# Fitting a nanobody to a mixed surface on ThiS

A surface that mixes greasy side chains with charged and polar groups poses a chemical problem: a binder must cover the former without depriving the latter of partners. One such site lies on the thiamine biosynthesis protein ThiS from Campylobacter, and the binder here is a nanobody. All structures and changes in binding are predictions, not measurements.

Target sequence: MVEIKVNGEILHFNISLSVSELLEFKNFKTERIAVELDGKILKKSFWNSTKITNGQIYEIVELVGGG

Starting nanobody: EVQLQASGGGLVQAGGSLRLSCAASGRIFDRDIMAWFRQAPGKEREFVTAIYWRVDIFSYTDSVKGRFTISRDNAKNTVYLEMNSLKPEDTAVYYCATGENTWYGFLRDEDSYEYWGQGTQVTVSS

Structure prediction before any mutation:
């Protein structure tokens, strides 16, 4: 069983997921967000290859357009 | 519309176990999350646990972690809450609820849930 935190909410998984799969499942608009993993920006090119593992802390924010 | 029926409550001694059921009927398409909330007399209703209908992703409030297990049976459109090592502070009316999975919603927020059952009483004696 894997436990992570996403935007402060604790989630548990019995299945293996990539970051990309988690984002799609949570209905994030992936073209309009930034992902921080354990305090560091996780570039979009790594989302498909990054596995969700126990203890990870994700902060996911919506990117707003500049004025 | 969706109709939720919670059942399985009762009176149990501390340390005991109960299994609650929440059966969903009606138009349950697009309802991706199911949760249990509880309300003790004189207190605000609080989040207990939630699960997604289509995938084994779930969450628990800290006070029940390790003691309660949420599960689902998609063939029966039913969600279960197995409650073990029950304590008197678990005494409450337990409500099941269902709602849409949105990117801005949190599983623990009541505003994420559109349909609510009538609840089932759990009483844990010392």

Numbering is sequential along each chain, with no antibody scheme applied. Initially, the binder's CDR2 loop lies against target Leu11, His12, Phe13, Leu17 and Phe25, while CDR3 reaches from target Glu9 to Phe28. Every swap is in the binder, and each variant is compared with its parent, the best design so far.

## Variant 1

Swapping asparagine 101 to leucine and tyrosine 104 to glycine greatly strengthens predicted binding. In CDR3, Leu101 gives up a hydrogen bond to the backbone of target Phe25 but rests against Lys26 and keeps its backbone bond to Asn27. Tyr104 had no lasting contact, whereas Gly104 bonds backbone to backbone with target Lys26, perhaps because it can approach more closely. Both swaps pass into the new parent.

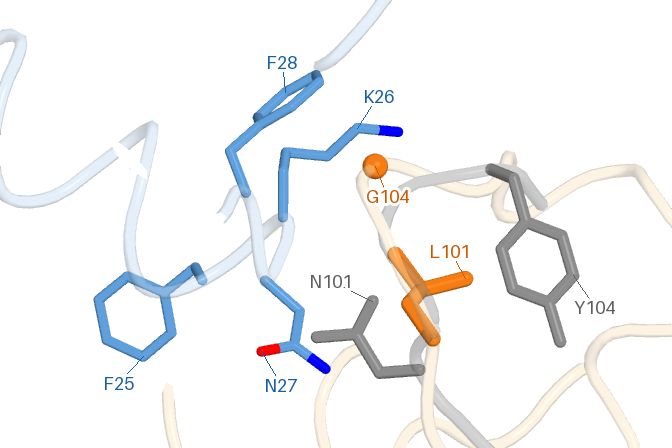
Binder Leu101 and Gly104 near target Phe25, Lys26 and Asn27, with old side chains gray, new ones orange and target residues blue. Each close-up shows one of several predicted models, with close polar atoms joined by dashes; only those that persist from model to model count as bonds in the text.

## Variant 2

Tyrosine 52 to asparagine with aspartate 56 to glycine counts as a heavy loser for predicted binding. No reliable pose emerges. In the parent's CDR2, Tyr52 touches target Phe25 and bonds to its backbone, while Asp56 engages target Asn14. Asparagine may be too short to replace the ring, and glycine may loosen the loop.

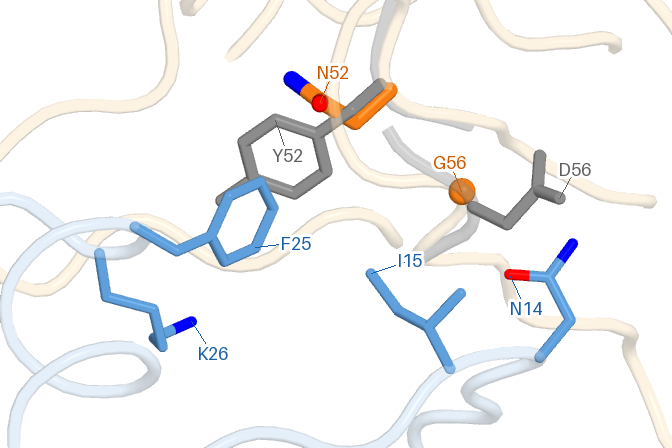
The swaps to binder Gly56 and Asn52, with target Asn14, Ile15, Phe25 and Lys26.

## Variant 3

The predicted effect of phenylalanine 58 to tyrosine with glycine 104 to leucine is strongly negative. Tyr58 retains the contacts with target Met1, His12 and Asn14 and adds a hydrogen bond to Asn14. However, binder residues 104 and 101 lose their backbone bonds to target Lys26 and Asn27, suggesting that leucine displaces CDR3.

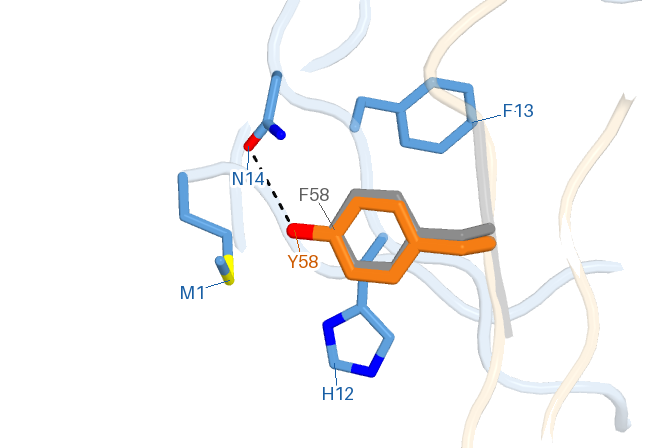
The swap to binder Tyr58, beside target Met1, His12, Phe13 and Asn14.

## Variant 4

Against the parent, phenylalanine 106 to aspartate with leucine 107 to tyrosine computes as far worse for binding. The complex cannot be modelled with confidence. Phe106 had lain against target Asn7 and Glu9, and Leu107 against Leu11. Placing aspartate beside Glu9 would bring like charges together, a plausible cause.

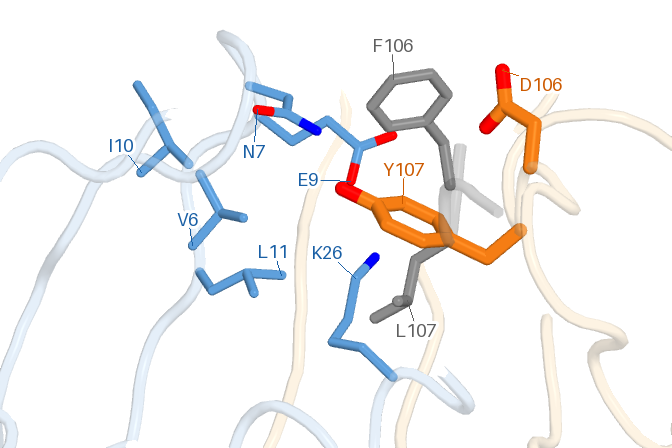
The swaps to binder Tyr107 and Asp106, with target Asn7, Glu9 and Leu11.

## Variant 5

Swapping leucine 107 to phenylalanine and arginine 108 to serine weakens predicted binding. Phe107 preserves the backbone bond to target Glu9 and the contact with Leu11. Ser108 only grazes Glu9, where arginine supplied both a salt bridge and a backbone bond. Losing that pairing is the likelier cost.

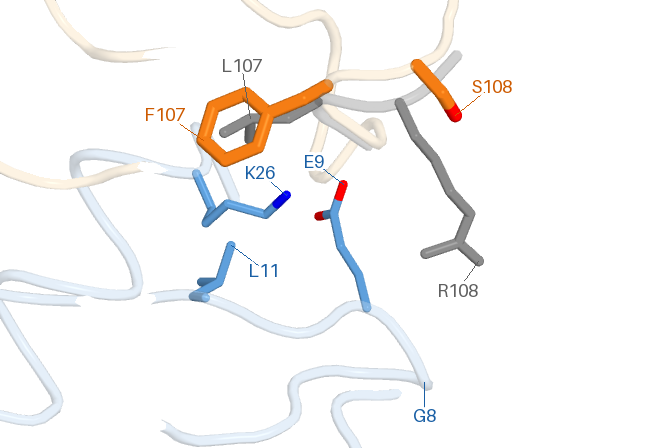
The swaps to binder Phe107 and Ser108, near target Glu9 and Leu11.

## Variant 6

Phenylalanine 58 to leucine with glycine 105 to glutamate loses badly in the binding prediction. No dependable pose is found. Leucine removes the ring spanning target Met1, His12 and Asn14, while glutamate adds bulk where the glycine backbone bonds to target Lys26. Either could be responsible.

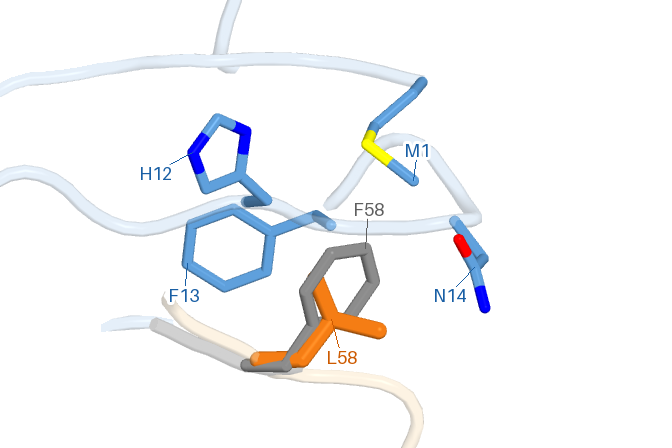
The swap to binder Leu58, with target Met1, His12, Phe13 and Asn14.

## Variant 7

The effect of valine 55 to leucine with phenylalanine 58 to threonine on computed binding is sharply negative. The pose is uncertain. Val55 had touched target Ile15 and Phe25, and leucine keeps its greasy character. Threonine is the more drastic change, probably too small to cover target Met1 and His12.

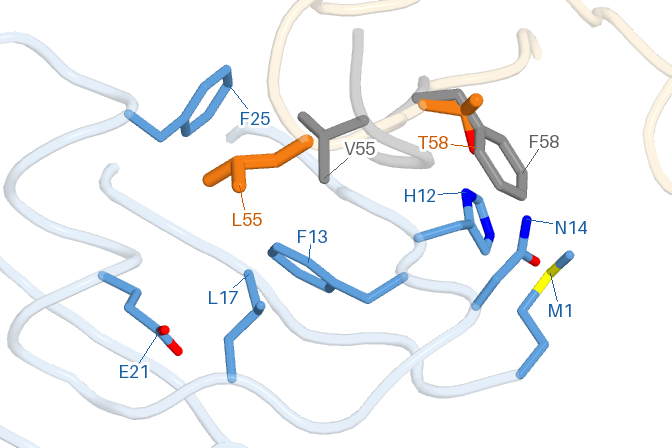
The swaps to binder Thr58 and Leu55, with target Met1, His12, Leu17, Glu21 and Phe25.

## Variant 8

Relative to the parent, phenylalanine 58 to tryptophan with glutamate 100 to arginine computes as better for binding. Trp58 keeps the backbone bond to target His12 and extends its coverage to Phe13, although binder Asp56 and Ile57 shed contacts. Glu100 only brushed target Asn27, and Arg100 has no steady partner. The broader ring is the more visible explanation, but both swaps enter the new parent together.

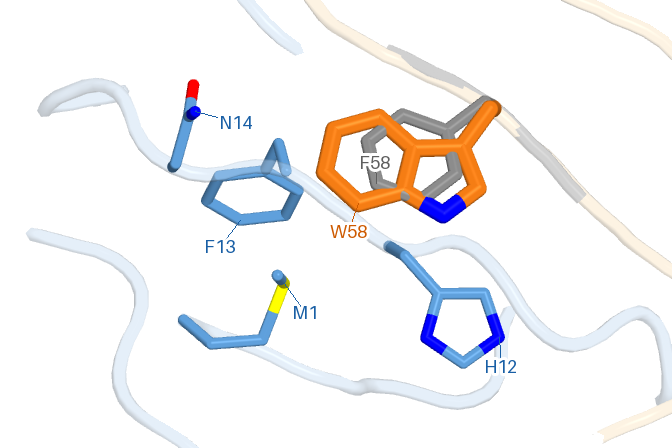
The swap to binder Trp58, against target Met1, His12, Phe13 and Asn14.

## Variant 9

Swapping tyrosine 52 to phenylalanine and tryptophan 58 to tyrosine weakens predicted binding. Phe52 still touches target Phe25 but lacks the hydroxyl that bonded to its backbone. Tyr58 no longer reaches target Phe13 or Asn14, and binder Gly104 loses a bond to Lys26. Each loss may contribute.

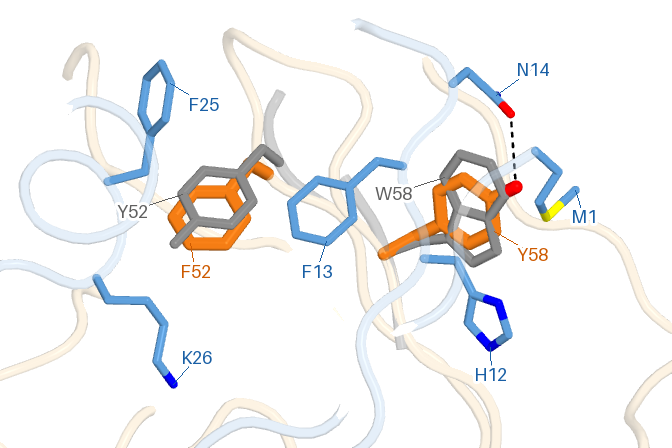
The swaps to binder Tyr58 and Phe52, with target His12, Phe13, Asn14 and Phe25.

## Variant 10

Valine 55 to leucine with tryptophan 103 to glycine counts as a winner for predicted binding. Leu55 trades target Ile15 and Phe25 for Leu17 and Glu21. Gly103 abandons tryptophan's contacts with target Phe28, Lys29, Ile33 and Glu62 but bonds backbone to backbone with Asn27. Binder Tyr52 redirects its hydrogen bond to target Glu24, and Arg54 forms a salt bridge there. Better seating of both loops may outweigh the lost ring. This variant becomes the parent.

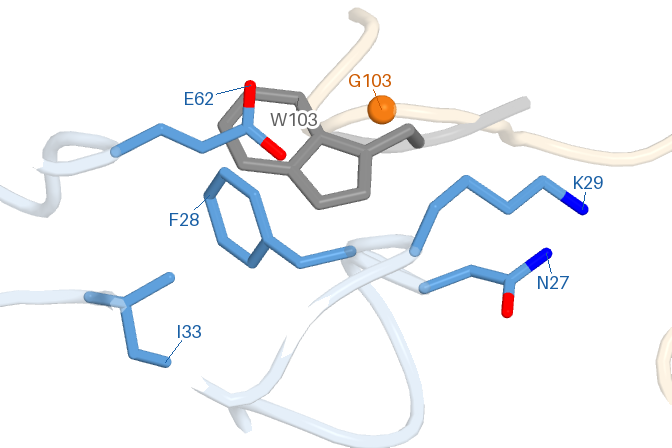
The swap to binder Gly103, with target Asn27, Phe28, Lys29, Ile33 and Glu62.

## Variant 11

The predicted effect of arginine 100 to tyrosine with glycine 105 to alanine is strongly negative. Tyr100 gains a hydrogen bond to target Asn27, and Ala105 keeps the backbone bond to Lys26. Yet binder Gly103 releases Asn27, and Tyr52 and Arg54 release target Glu24. The local gain apparently comes with a wider shift, which either swap could cause.

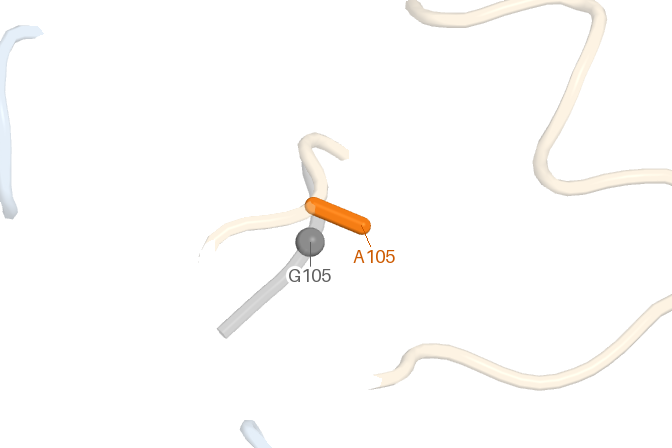
The swap to binder Ala105, with no target residue near enough to be drawn.

## Variant 12

Against the parent, isoleucine 57 to serine with glycine 105 to tyrosine computes as much worse for binding. No trustworthy pose results. Ile57 sits among target Leu11, Phe13, Leu17 and Phe25, a greasy patch that small, polar serine should fill poorly. Tyrosine may also crowd the CDR3 turn.

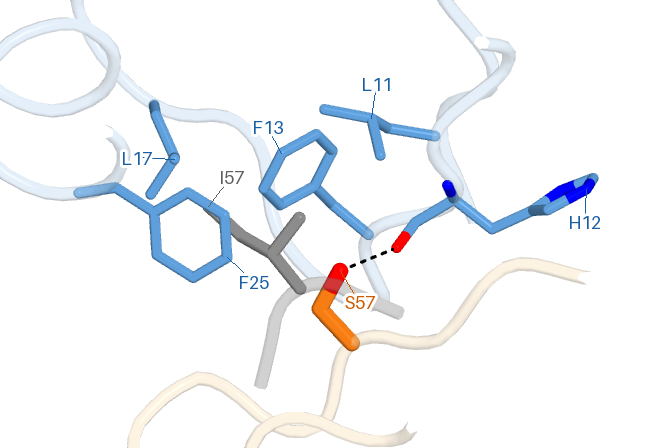
The swap to binder Ser57, with target Leu11, Phe13, Leu17 and Phe25.

## Variant 13

Swapping serine 59 to phenylalanine and phenylalanine 106 to alanine severely weakens predicted binding. The binder cannot be placed reliably. Phenylalanine cannot reproduce serine's hydrogen bond to the backbone of target Ile10, and alanine removes the ring lying against target Asn7 and Glu9. Their separate costs are unknown.

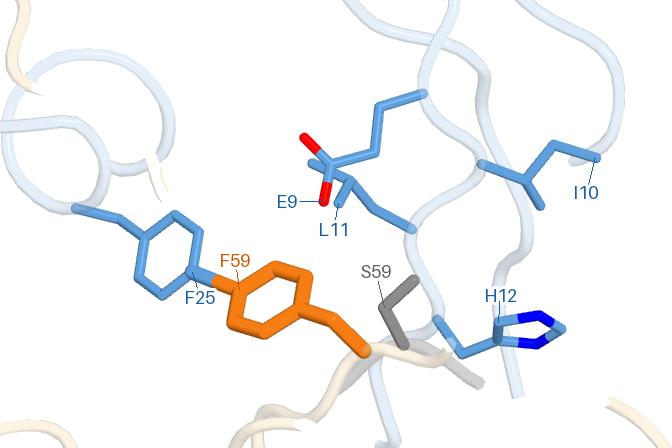
The swap to binder Phe59, with target Glu9, Ile10, Leu11 and His12.

## Variant 14

Isoleucine 57 to tryptophan with glycine 104 to arginine is a heavy loser for predicted binding. There is no convincing pose. Tryptophan suits the greasiness of the patch around target Phe13 and Phe25 but may overfill it. Arginine adds bulk and positive charge where the backbone meets target Lys26.

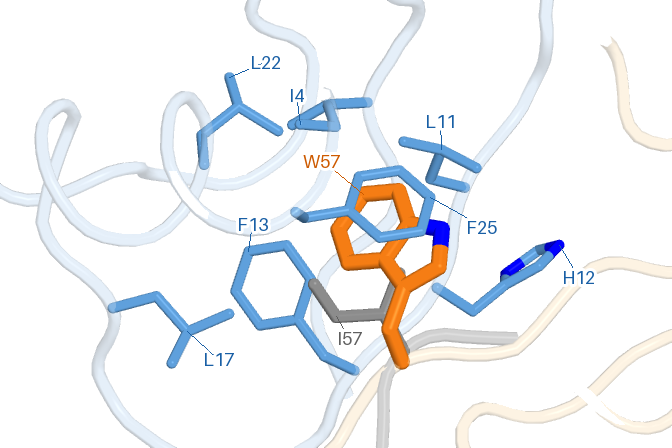
Binder Trp57 laid onto the parent's pose, among target Leu11, Phe13, Leu17 and Phe25.

## Variant 15

The effect of tyrosine 52 to arginine with leucine 101 to tyrosine on computed binding is sharply negative. The pose is unresolved. Both original residues touch target Phe25. Arginine could in principle pair with target Glu24, but it removes a ring from Phe25, while Tyr101 may be too large.

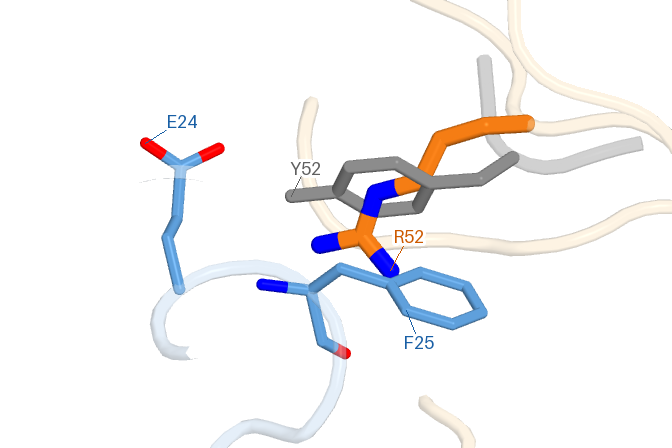
Binder Arg52 laid onto the parent's pose, beside target Glu24 and Phe25.

## Variant 16

Relative to the parent, threonine 102 to serine with glycine 103 to serine computes as roughly flat for binding. Residue 102 only skims the target in either form. Ser103 exchanges the bond to target Asn27 for bonds to Glu62 and the Lys29 backbone, while binder Gly104 loses a bond to Lys26. These changes seem to balance, and the parent is retained.

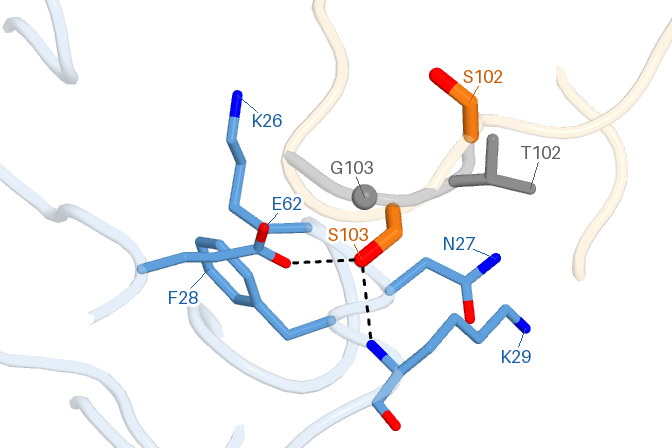
The swaps to binder Ser103 and Ser102, near target Asn27, Phe28, Lys29 and Glu62.

## Variant 17

Swapping tryptophan 58 to tyrosine and glycine 103 to tryptophan greatly weakens predicted binding. Tyr58 keeps most contacts and hydrogen bonds to target Asn14. Trp103 regains its earlier target neighbours but forfeits the bond to Asn27, and binder Tyr52 and Gly104 lose bonds to Glu24 and Lys26. Added bulk may unseat the loops.

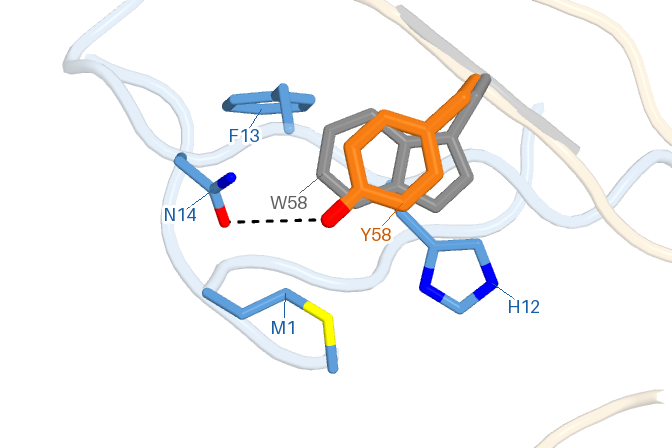
The swap to binder Tyr58, with target Met1, His12, Phe13 and Asn14.

## Variant 18

Tryptophan 58 to tyrosine with leucine 107 to arginine loses badly in the binding prediction. Tyr58 bonds to target Asn14 but leaves Met1. Leu107 had touched target Phe25 and bonded through its backbone to Glu9, whereas Arg107 finds no stable contact. Several CDR3 backbone bonds to target Lys26 and Asn27 also vanish, suggesting a displaced loop.

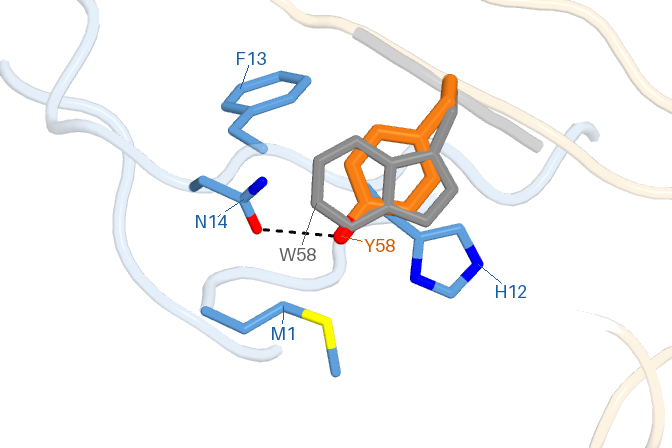
The swap to binder Tyr58, near target Met1, His12, Phe13 and Asn14.

## What this target wants

The best design is variant 10, which carries Leu55, Trp58, Arg100, Leu101, Gly103 and Gly104. It has a confidently modelled interface and is predicted to bind far better than the starting nanobody.

Final nanobody: EVQLQASGGGLVQAGGSLRLSCAASGRIFDRDIMAWFRQAPGKEREFVTAIYWRLDIWSYTDSVKGRFTISRDNAKNTVYLEMNSLKPEDTAVYYCATGRLTGGGFLRDEDSYEYWGQGTQVTVSS

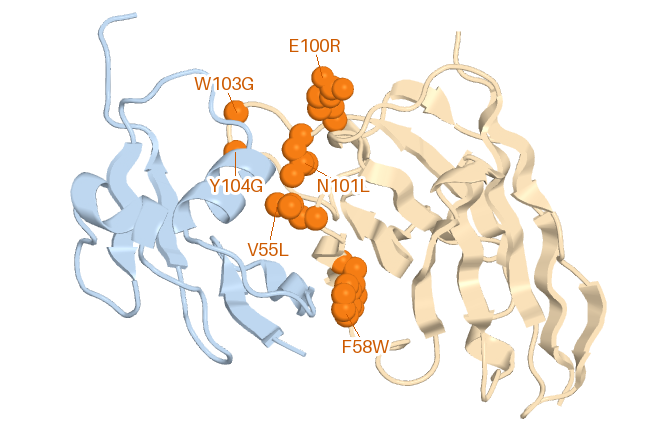
The final complex, with the target pale blue, the binder pale orange and side chains that differ from the start as orange spheres.

Because swaps come in pairs, individual preferences are inferences. In CDR2, the predictions favor isoleucine at 57 on the target's greasy patch, leucine at 55 beside Leu17, and tryptophan at 58 across Met1, His12, Phe13 and Asn14. They also favor keeping Tyr52, which touches target Phe25 and bonds to Glu24, and Ser59, which bonds to the backbone of target Ile10.

In CDR3, they favor small residues at 103 to 105, letting the backbone meet target Lys26 and Asn27. Glycine serves throughout, and serine appears tolerable at 103. Nonpolar Leu101, Phe106 and Leu107 flank this turn. Positive side chains answer the target's acids: binder Arg108 pairs with Glu9, Arg31 and Arg54 with Glu24, and framework Lys65 with Glu3.

The predictions argue against bulk in the glycine turn, a much smaller or larger residue at 57, loss of the ring at 52, 58 or 106, and loss of the charge at 108. They also discourage any local gain that costs the backbone hydrogen bonds holding CDR3 against the target.